Interviewer: The target is a bacterial plasmid stabilization protein: MNYAFHPEALQEYLDGVSWYAHISPRVAEAFILDAEGAIERILTHPRAWPVLEDDVRRCLLKRFPFAIYYCIEDAAITLYAVMHTSRRPGYWRSRTE

The starting nanobody, numbered sequentially along its chain: QVQLQESGGGLEQAGDSLRLSCAASGLTSSSYGMGWFRQAPGKEREFVAYIGGSSGRTYYTNSVKGRFTISRDNAKNTVYLQMNSLKPEDTAVYYCARILSPLLVHRQEYLYYWGQGTQVTVSS

Predicted structure:
Amino acid sequence: MNYAFHPEALQEYLDGVSWYAHISPRVAEAFILDAEGAIERILTHPRAWPVLEDDVRRCLLKRFPFAIYYCIEDAAITLYAVMHTSRRPGYWRSRTE
Amino acid sequence: QVQLQESGGGLEQAGDSLRLSCAASGLTSSSYGMGWFRQAPGKEREFVAYIGGSSGRTYYTNSVKGRFTISRDNAKNTVYLQMNSLKPEDTAVYYCARILSPLLVHRQEYLYYWGQGTQVTVSS
Repeated sequence: MNYAFHPEALQEYLDGVSWYAHISPRVAEAFILDAEGAIERILTHPRAWPVLEDDVRRCLLKRFPFAIYYCIEDAAITLYAVMHTSRRPGYWRSRTE
Repeated sequence: QVQLQESGGGLEQAGDSLRLSCAASGLTSSSYGMGWFRQAPGKEREFVAYIGGSSGRTYYTNSVKGRFTISRDNAKNTVYLQMNSLKPEDTAVYYCARILSPLLVHRQEYLYYWGQGTQVTVSS
């Protein structure tokens, strides 16, 4: 199944990588692997997570305090947020227009 | 420690074919992406091709689509770049890299594992 990042979700992902890279390359590497693992689980089992609202679903990372918000649209997946779990829910709603 | 070693570079004529290999060792994870970058004299290193680990998805820069094919042999822990219909503009040092995410192919500061490079020269 194909997927794409909303531009703001891509920036959130890259910001996370940059943040952890300031700690060390090893921590950044672990974050990338955790995020890529979450994306792989979404692509393999896109309907495994419940719809929260407006067809948006959420997959939590296993090691890092982030969640990936996504929708399934015509056999493709759009990733709308790579959200640190301390952020206010729903800030990404305008991205699903 | 991850070590990457390219081989197969050489001098070719325009229109010829060449296959590059990248042998990997010291890997601590079995599911990872790999790719090829190239650097022509006086230019920045640029993305060429990517192959995903478990997904097997491939992506190519536009100038090589239809001419280059990336593949991997997981049993040998080796990635290949088959380069057909070579052009003088393909002249560069070719590097393989461990690419943990295809989203990072244009953010080389987050790619930590590189080979030493192999020279490909294409004469007209």

Designer: All structures and changes in binding here are predictions, not measurements.

Interviewer: Would L100K make the nanobody bind any differently from the starting design?

Designer: Yes, more weakly, by prediction. Leu100 in the binder's CDR3 loop rests against Glu29, Ile32 and Leu33 on a target helix. The lysine mutant cannot be placed reliably, perhaps because a charge suits this largely greasy patch poorly.

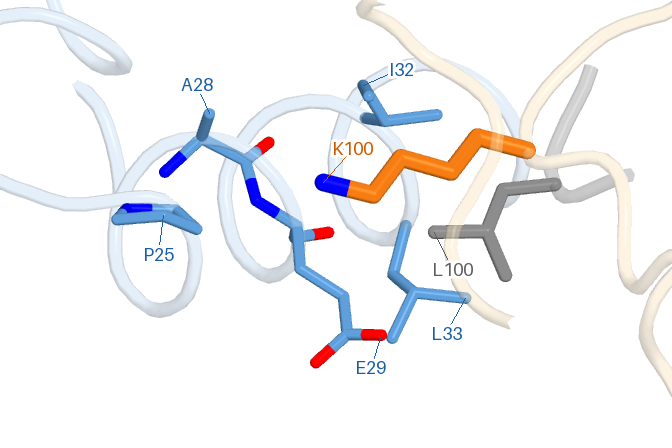
L100K laid onto the earlier pose, with the old side chain gray, the new one orange, and target residues including Glu29, Ile32 and Leu33 blue. Throughout, dashed lines are the polar contacts of just the one model drawn; some don't hold up in repeat predictions, and the text doesn't count them.

Interviewer: What is the expected effect of R107Y?

Designer: It is expected to enhance binding. Arg107 in CDR3 only grazes the target's Leu14, whereas tyrosine lies against both Leu10 and Leu14. A ring probably covers these leucines better, though contacts also shift elsewhere. This becomes the running best.

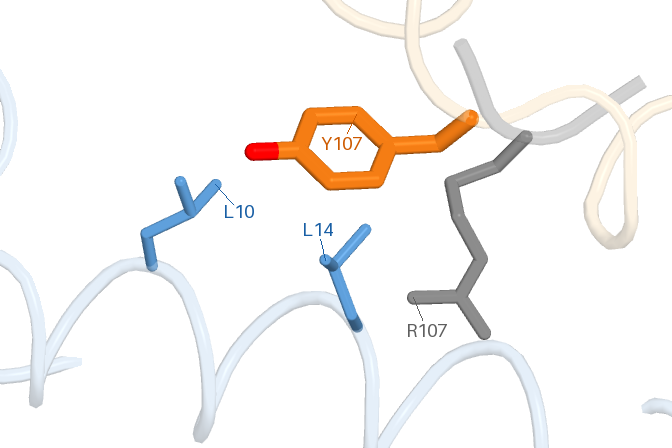
R107Y beside the target's Leu10 and Leu14.

Interviewer: Does L111I leave binding intact?

Designer: Yes, and predicted binding improves greatly, so it is carried forward with R107Y. Neither side chain at this CDR3 position keeps hold of the target. The neighboring Tyr112 trades the target's Ala21 for Glu29, and Tyr107 loses Leu10. Isoleucine may reshape the loop, but the contacts don't explain so large a gain.

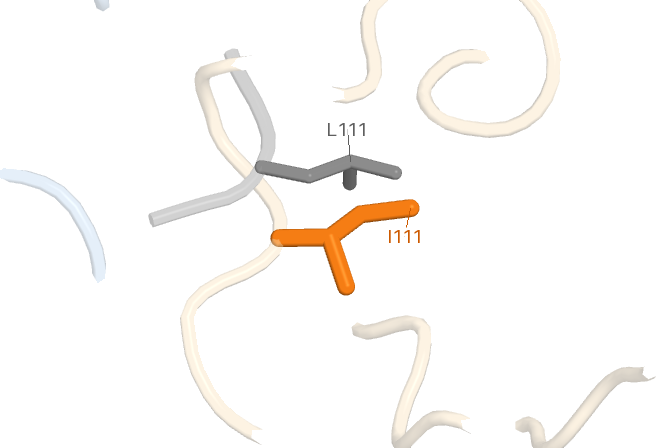
L111I, with no target residue close enough to draw.

Interviewer: True or false: relative to the running best, Y112R would favor binding.

Designer: False; it is predicted to disfavor binding strongly. Tyr112 in CDR3 spans the target's Pro25 and Glu29, while arginine keeps only Pro25. A flexible chain may be a poor substitute for a flat ring.

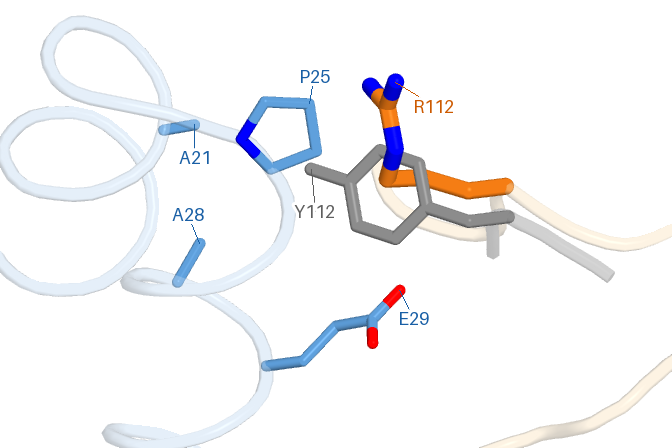
Y112R near the target's Pro25 and Glu29.

Interviewer: Can you tell me whether Y112V damages the interface?

Designer: Yes, predicted binding suffers badly, and the mutant has no dependable docking position. Valine is hydrophobic, but probably too short to span the target's Pro25 and Glu29 as tyrosine does.

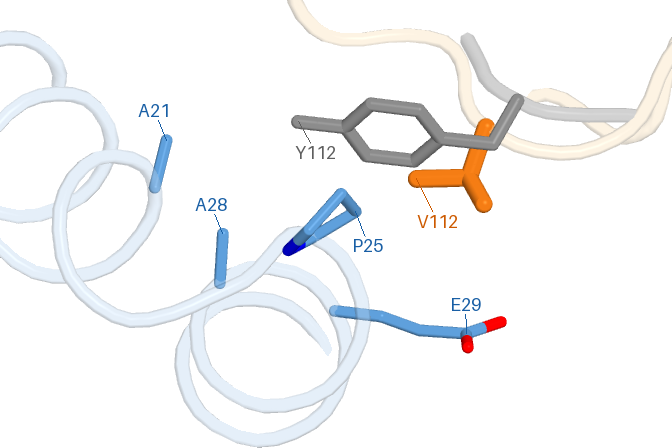
Y112V with the target's Ala21, Pro25, Ala28 and Glu29.

Interviewer: Would L100F bind any differently from the running best?

Designer: Yes, far more weakly in the model. Phenylalanine keeps leucine's contacts with the target's Glu29 and Leu33 and adds Ile32. However, the binder's Tyr110 slips off Ser18 and Tyr112 off Glu29, both finding other partners. The bulkier ring may push the loop out of its preferred seat.

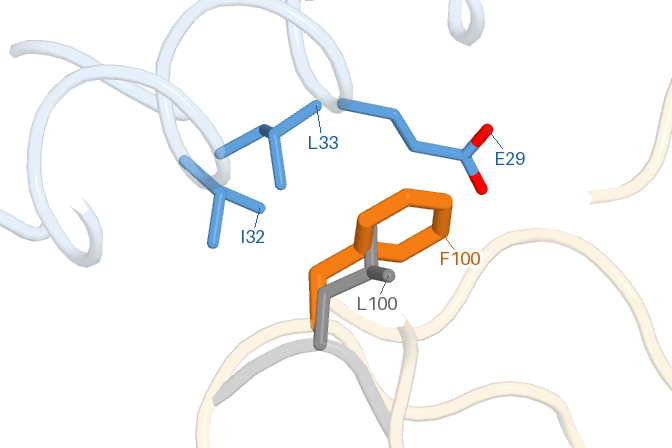
L100F against the target's Glu29, Ile32 and Leu33.

Interviewer: What should we expect from Y107V?

Designer: A large predicted loss of binding. Tyrosine reaches the target's Leu14, while valine makes no lasting contact, and the binder's Tyr112 and Tyr113 both lose the target's Glu29. Hydrophobicity without reach seems insufficient here.

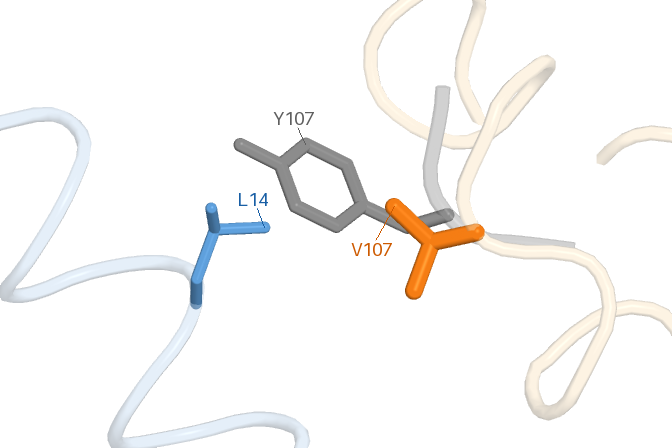
Y107V beside the target's Leu14.

Interviewer: Does L100R leave binding intact?

Designer: No, it severely impairs predicted binding. Where leucine meets the target's Glu29 and Leu33, arginine leaves the binder's placement uncertain, as lysine does. The nearby glutamate apparently cannot compensate for putting a long, charged chain on this patch.

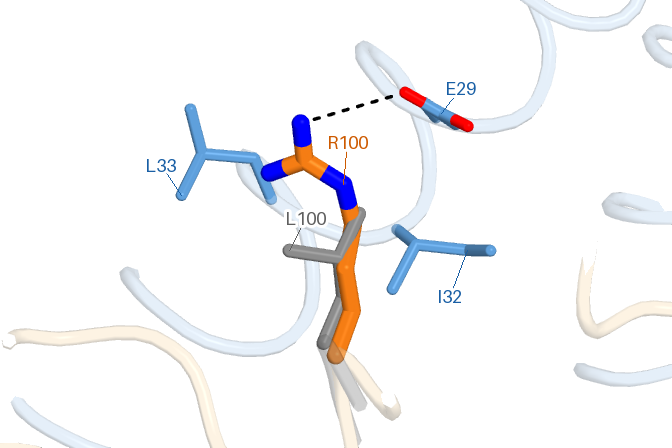
L100R with the target's Glu29, Ile32 and Leu33.

Interviewer: True or false: S31K would favor binding.

Designer: True, according to the prediction, and it joins R107Y+L111I in the running best. Neither serine nor lysine at this CDR1 position touches the target steadily, so contacts don't explain the gain. Long-range attraction to the target's glutamates is only a guess.

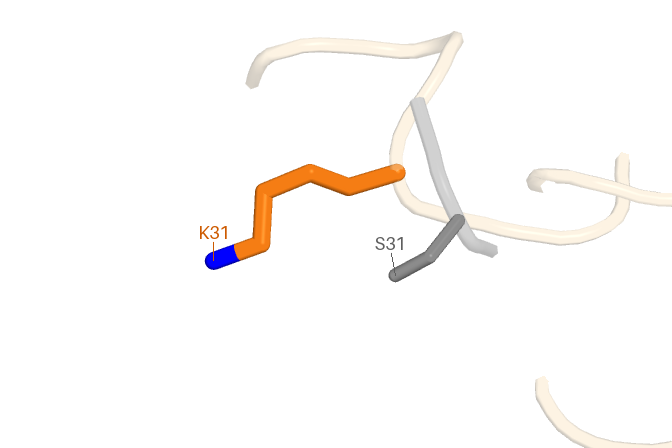
S31K, with no target residue within drawing range.

Interviewer: Does L103P harm the interface?

Designer: Yes, modelled binding suffers greatly. Leu103 in CDR3 nestles among the target's Phe5, on a strand, and Leu10 and Tyr13, on a helix. With proline, no convincing complex emerges. It likely both underfills this hydrophobic pocket and constrains the loop's backbone.

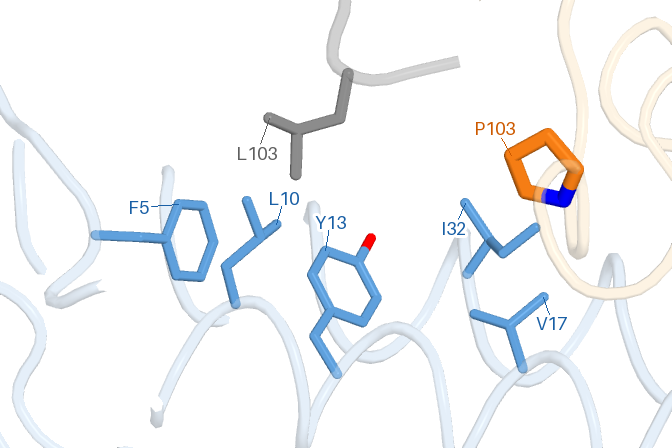
L103P laid onto the earlier pose, near the target's Phe5, Leu10 and Tyr13.

Interviewer: Would Y107R change binding relative to the running best?

Designer: Yes, it is predicted to be much weaker. Restoring the original arginine reduces the contact with the target's Leu14 to a graze, although the binder's Leu100 and Leu104 pick up the target's Ile32. Tyrosine's advantage thus persists alongside the later mutations.

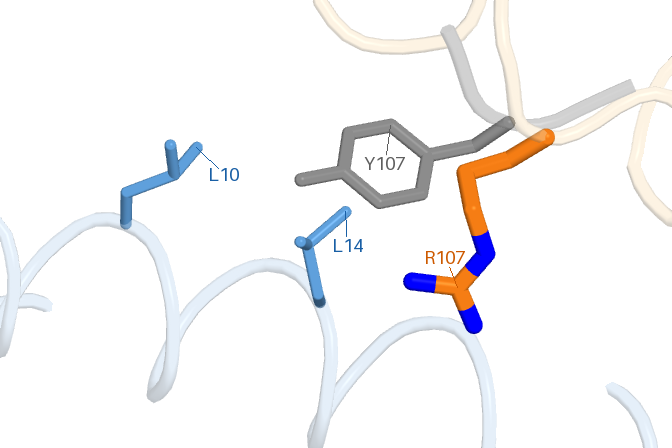
Y107R beside the target's Leu10 and Leu14.

Interviewer: What is the expected effect of Y112R now that the binder carries Lys31?

Designer: It is expected to diminish binding, though less sharply than before. This time arginine forms a salt bridge with the target's Glu29 but gives up Pro25, and the binder's Tyr110 loses the target's Ser18. The charge pair apparently cannot replace the ring's fit.

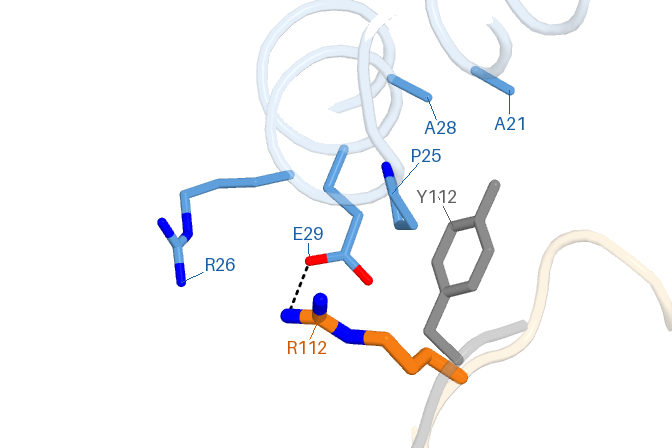
Y112R near the target's Pro25, Arg26 and Glu29.

Interviewer: Does Y112Q preserve binding?

Designer: No, predicted binding drops steeply. Glutamine only brushes the target's Pro25 and Glu29, where tyrosine sits snugly, and the binder's Tyr110 loses the target's Ser18 and Ala21. The ring at 112 may also help keep that neighbor seated.

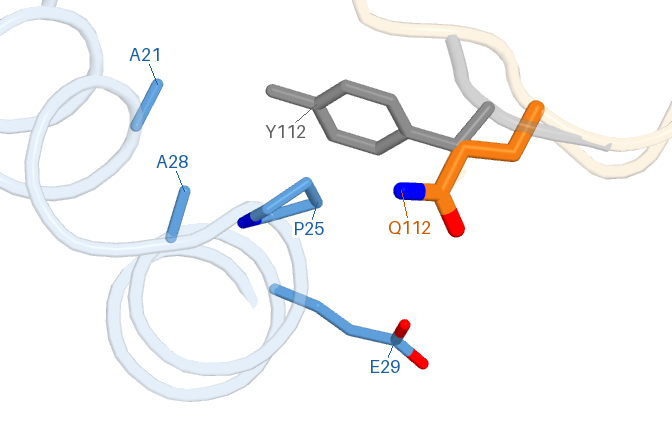
Y112Q near the target's Pro25 and Glu29.

Interviewer: True or false: S101D would favor binding.

Designer: False; the model strongly disfavors it and settles on no clear pose. Ser101 in CDR3 sits against the target's Glu36 and hydrogen-bonds to it. Aspartate cannot ordinarily donate that bond, and would bring two negative charges together.

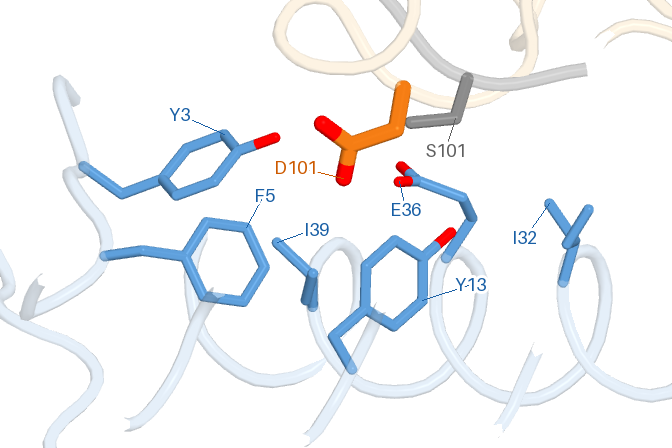
S101D with the target's Tyr13, Ile32 and Glu36 among the surrounding residues.

Interviewer: Can you say whether Y110V damages the interface?

Designer: Yes, computed binding falls a long way. Tyr110 in CDR3 lies along Val17, Ser18 and Ala21 on a target helix. Valine keeps only Val17 of these and adds Ile32, while the binder's Tyr107 loses Leu14 and Tyr112 loses Glu29. The loop seems to rearrange around the smaller residue.

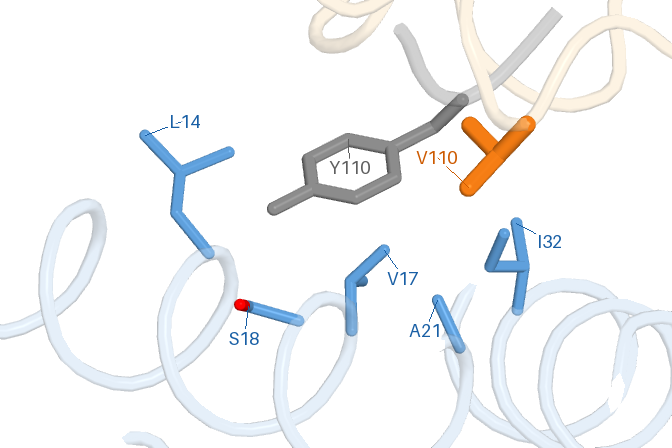
Y110V near the target's Val17, Ser18, Ala21 and Ile32.

Interviewer: Would Y112I bind any differently from the running best?

Designer: Yes, much more weakly, by prediction. Isoleucine loses the target's Pro25 and scarcely reaches Glu29. The binder's Leu103 also loses the target's Leu10, and Tyr110 loses Ser18 and Ala21. As with valine, a branched side chain appears to be the wrong shape.

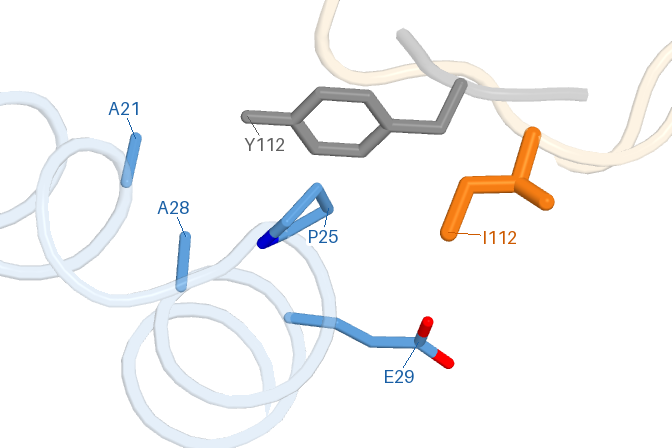
Y112I with the target's Ala21, Pro25, Ala28 and Glu29.

Interviewer: In short, what is S101N expected to do?

Designer: It is expected to diminish binding greatly, leaving the pose unresolved. Asparagine is neutral and could in principle donate serine's hydrogen bond to the target's Glu36. Charge repulsion therefore cannot be the whole story at this position; size or geometry probably matters too.

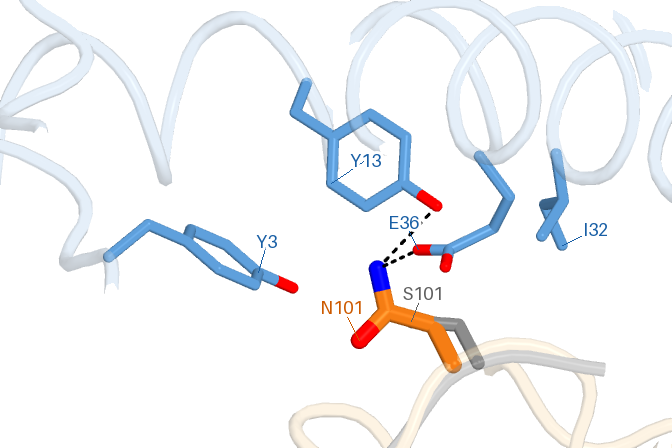
S101N near the target's Tyr3, Tyr13, Ile32 and Glu36.

Interviewer: Does binding survive Y112M intact?

Designer: No, the predicted loss is large. Yet methionine keeps both of tyrosine's partners, the target's Pro25 and Glu29, and the binder's Ser54 even gains a hydrogen bond to the target's Glu40. The contacts don't explain this result, though the ring's rigidity and breadth may count.

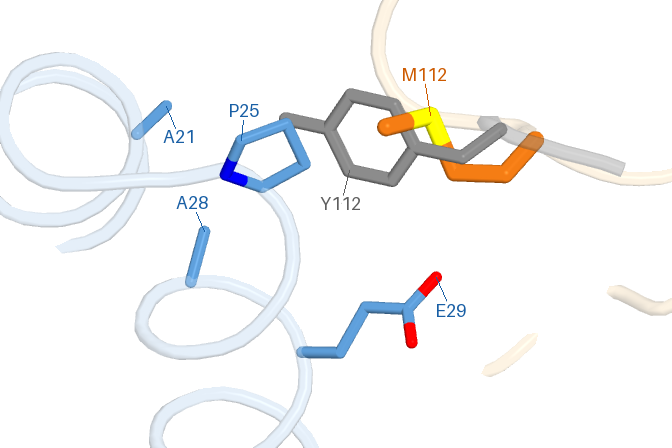
Y112M against the target's Pro25 and Glu29.

Interviewer: True or false: relative to the running best, S101G would favor binding.

Designer: False; predicted binding is far weaker, with no trustworthy placement. Glycine removes the hydroxyl that bonds to the target's Glu36 and may loosen the loop. Taken with aspartate and asparagine, this suggests the site needs both small size and a hydrogen-bond donor.

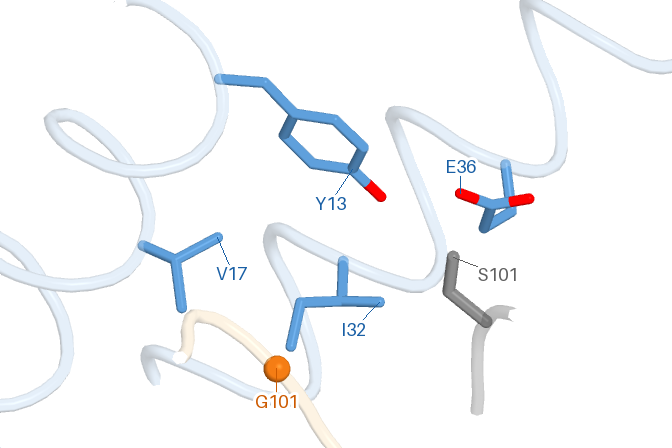
S101G laid onto the earlier pose, near the target's Tyr13, Val17, Ile32 and Glu36.

Interviewer: Which design comes out best overall?

Designer: The one carrying S31K+R107Y+L111I, which has a confidently modelled interface and is predicted to bind far better than the start: QVQLQESGGGLEQAGDSLRLSCAASGLTSSKYGMGWFRQAPGKEREFVAYIGGSSGRTYYTNSVKGRFTISRDNAKNTVYLQMNSLKPEDTAVYYCARILSPLLVHYQEYIYYWGQGTQVTVSS

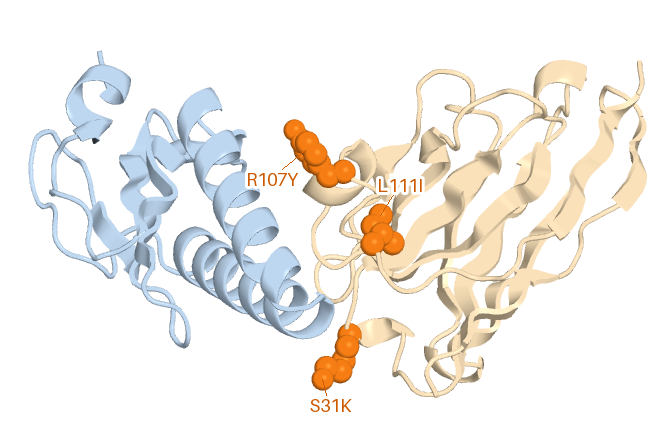
The final complex, with the target pale blue, the binder pale orange and the side chains changed from the start as orange spheres.

Interviewer: What does this target want from a binder?

Designer: The predictions favor a CDR3 that covers the target's helices with closely fitted hydrophobic side chains. They favor leucine at binder position 100, against Glu29 and Leu33, and at 103, among Phe5, Leu10 and Tyr13. Tyrosines are preferred at 107 over Leu14, at 110 along Val17, Ser18 and Ala21, and at 112 across Pro25 and Glu29.

The polar anchors are the binder's Ser101, hydrogen-bonded to the target's Glu36, and Arg98, salt-bridged to Glu29. Arg98 goes untested, as does the binder's Tyr32, which meets the target's Leu33. Lys31 and Ile111 are favored despite having no steady target contact.

The predictions disfavor positive charge or extra bulk at 100, proline at 103, aspartate, asparagine or glycine at 101, and every non-aromatic replacement tried for the tyrosines at 107, 110 and 112. An added contact or salt bridge does not by itself mean better predicted binding.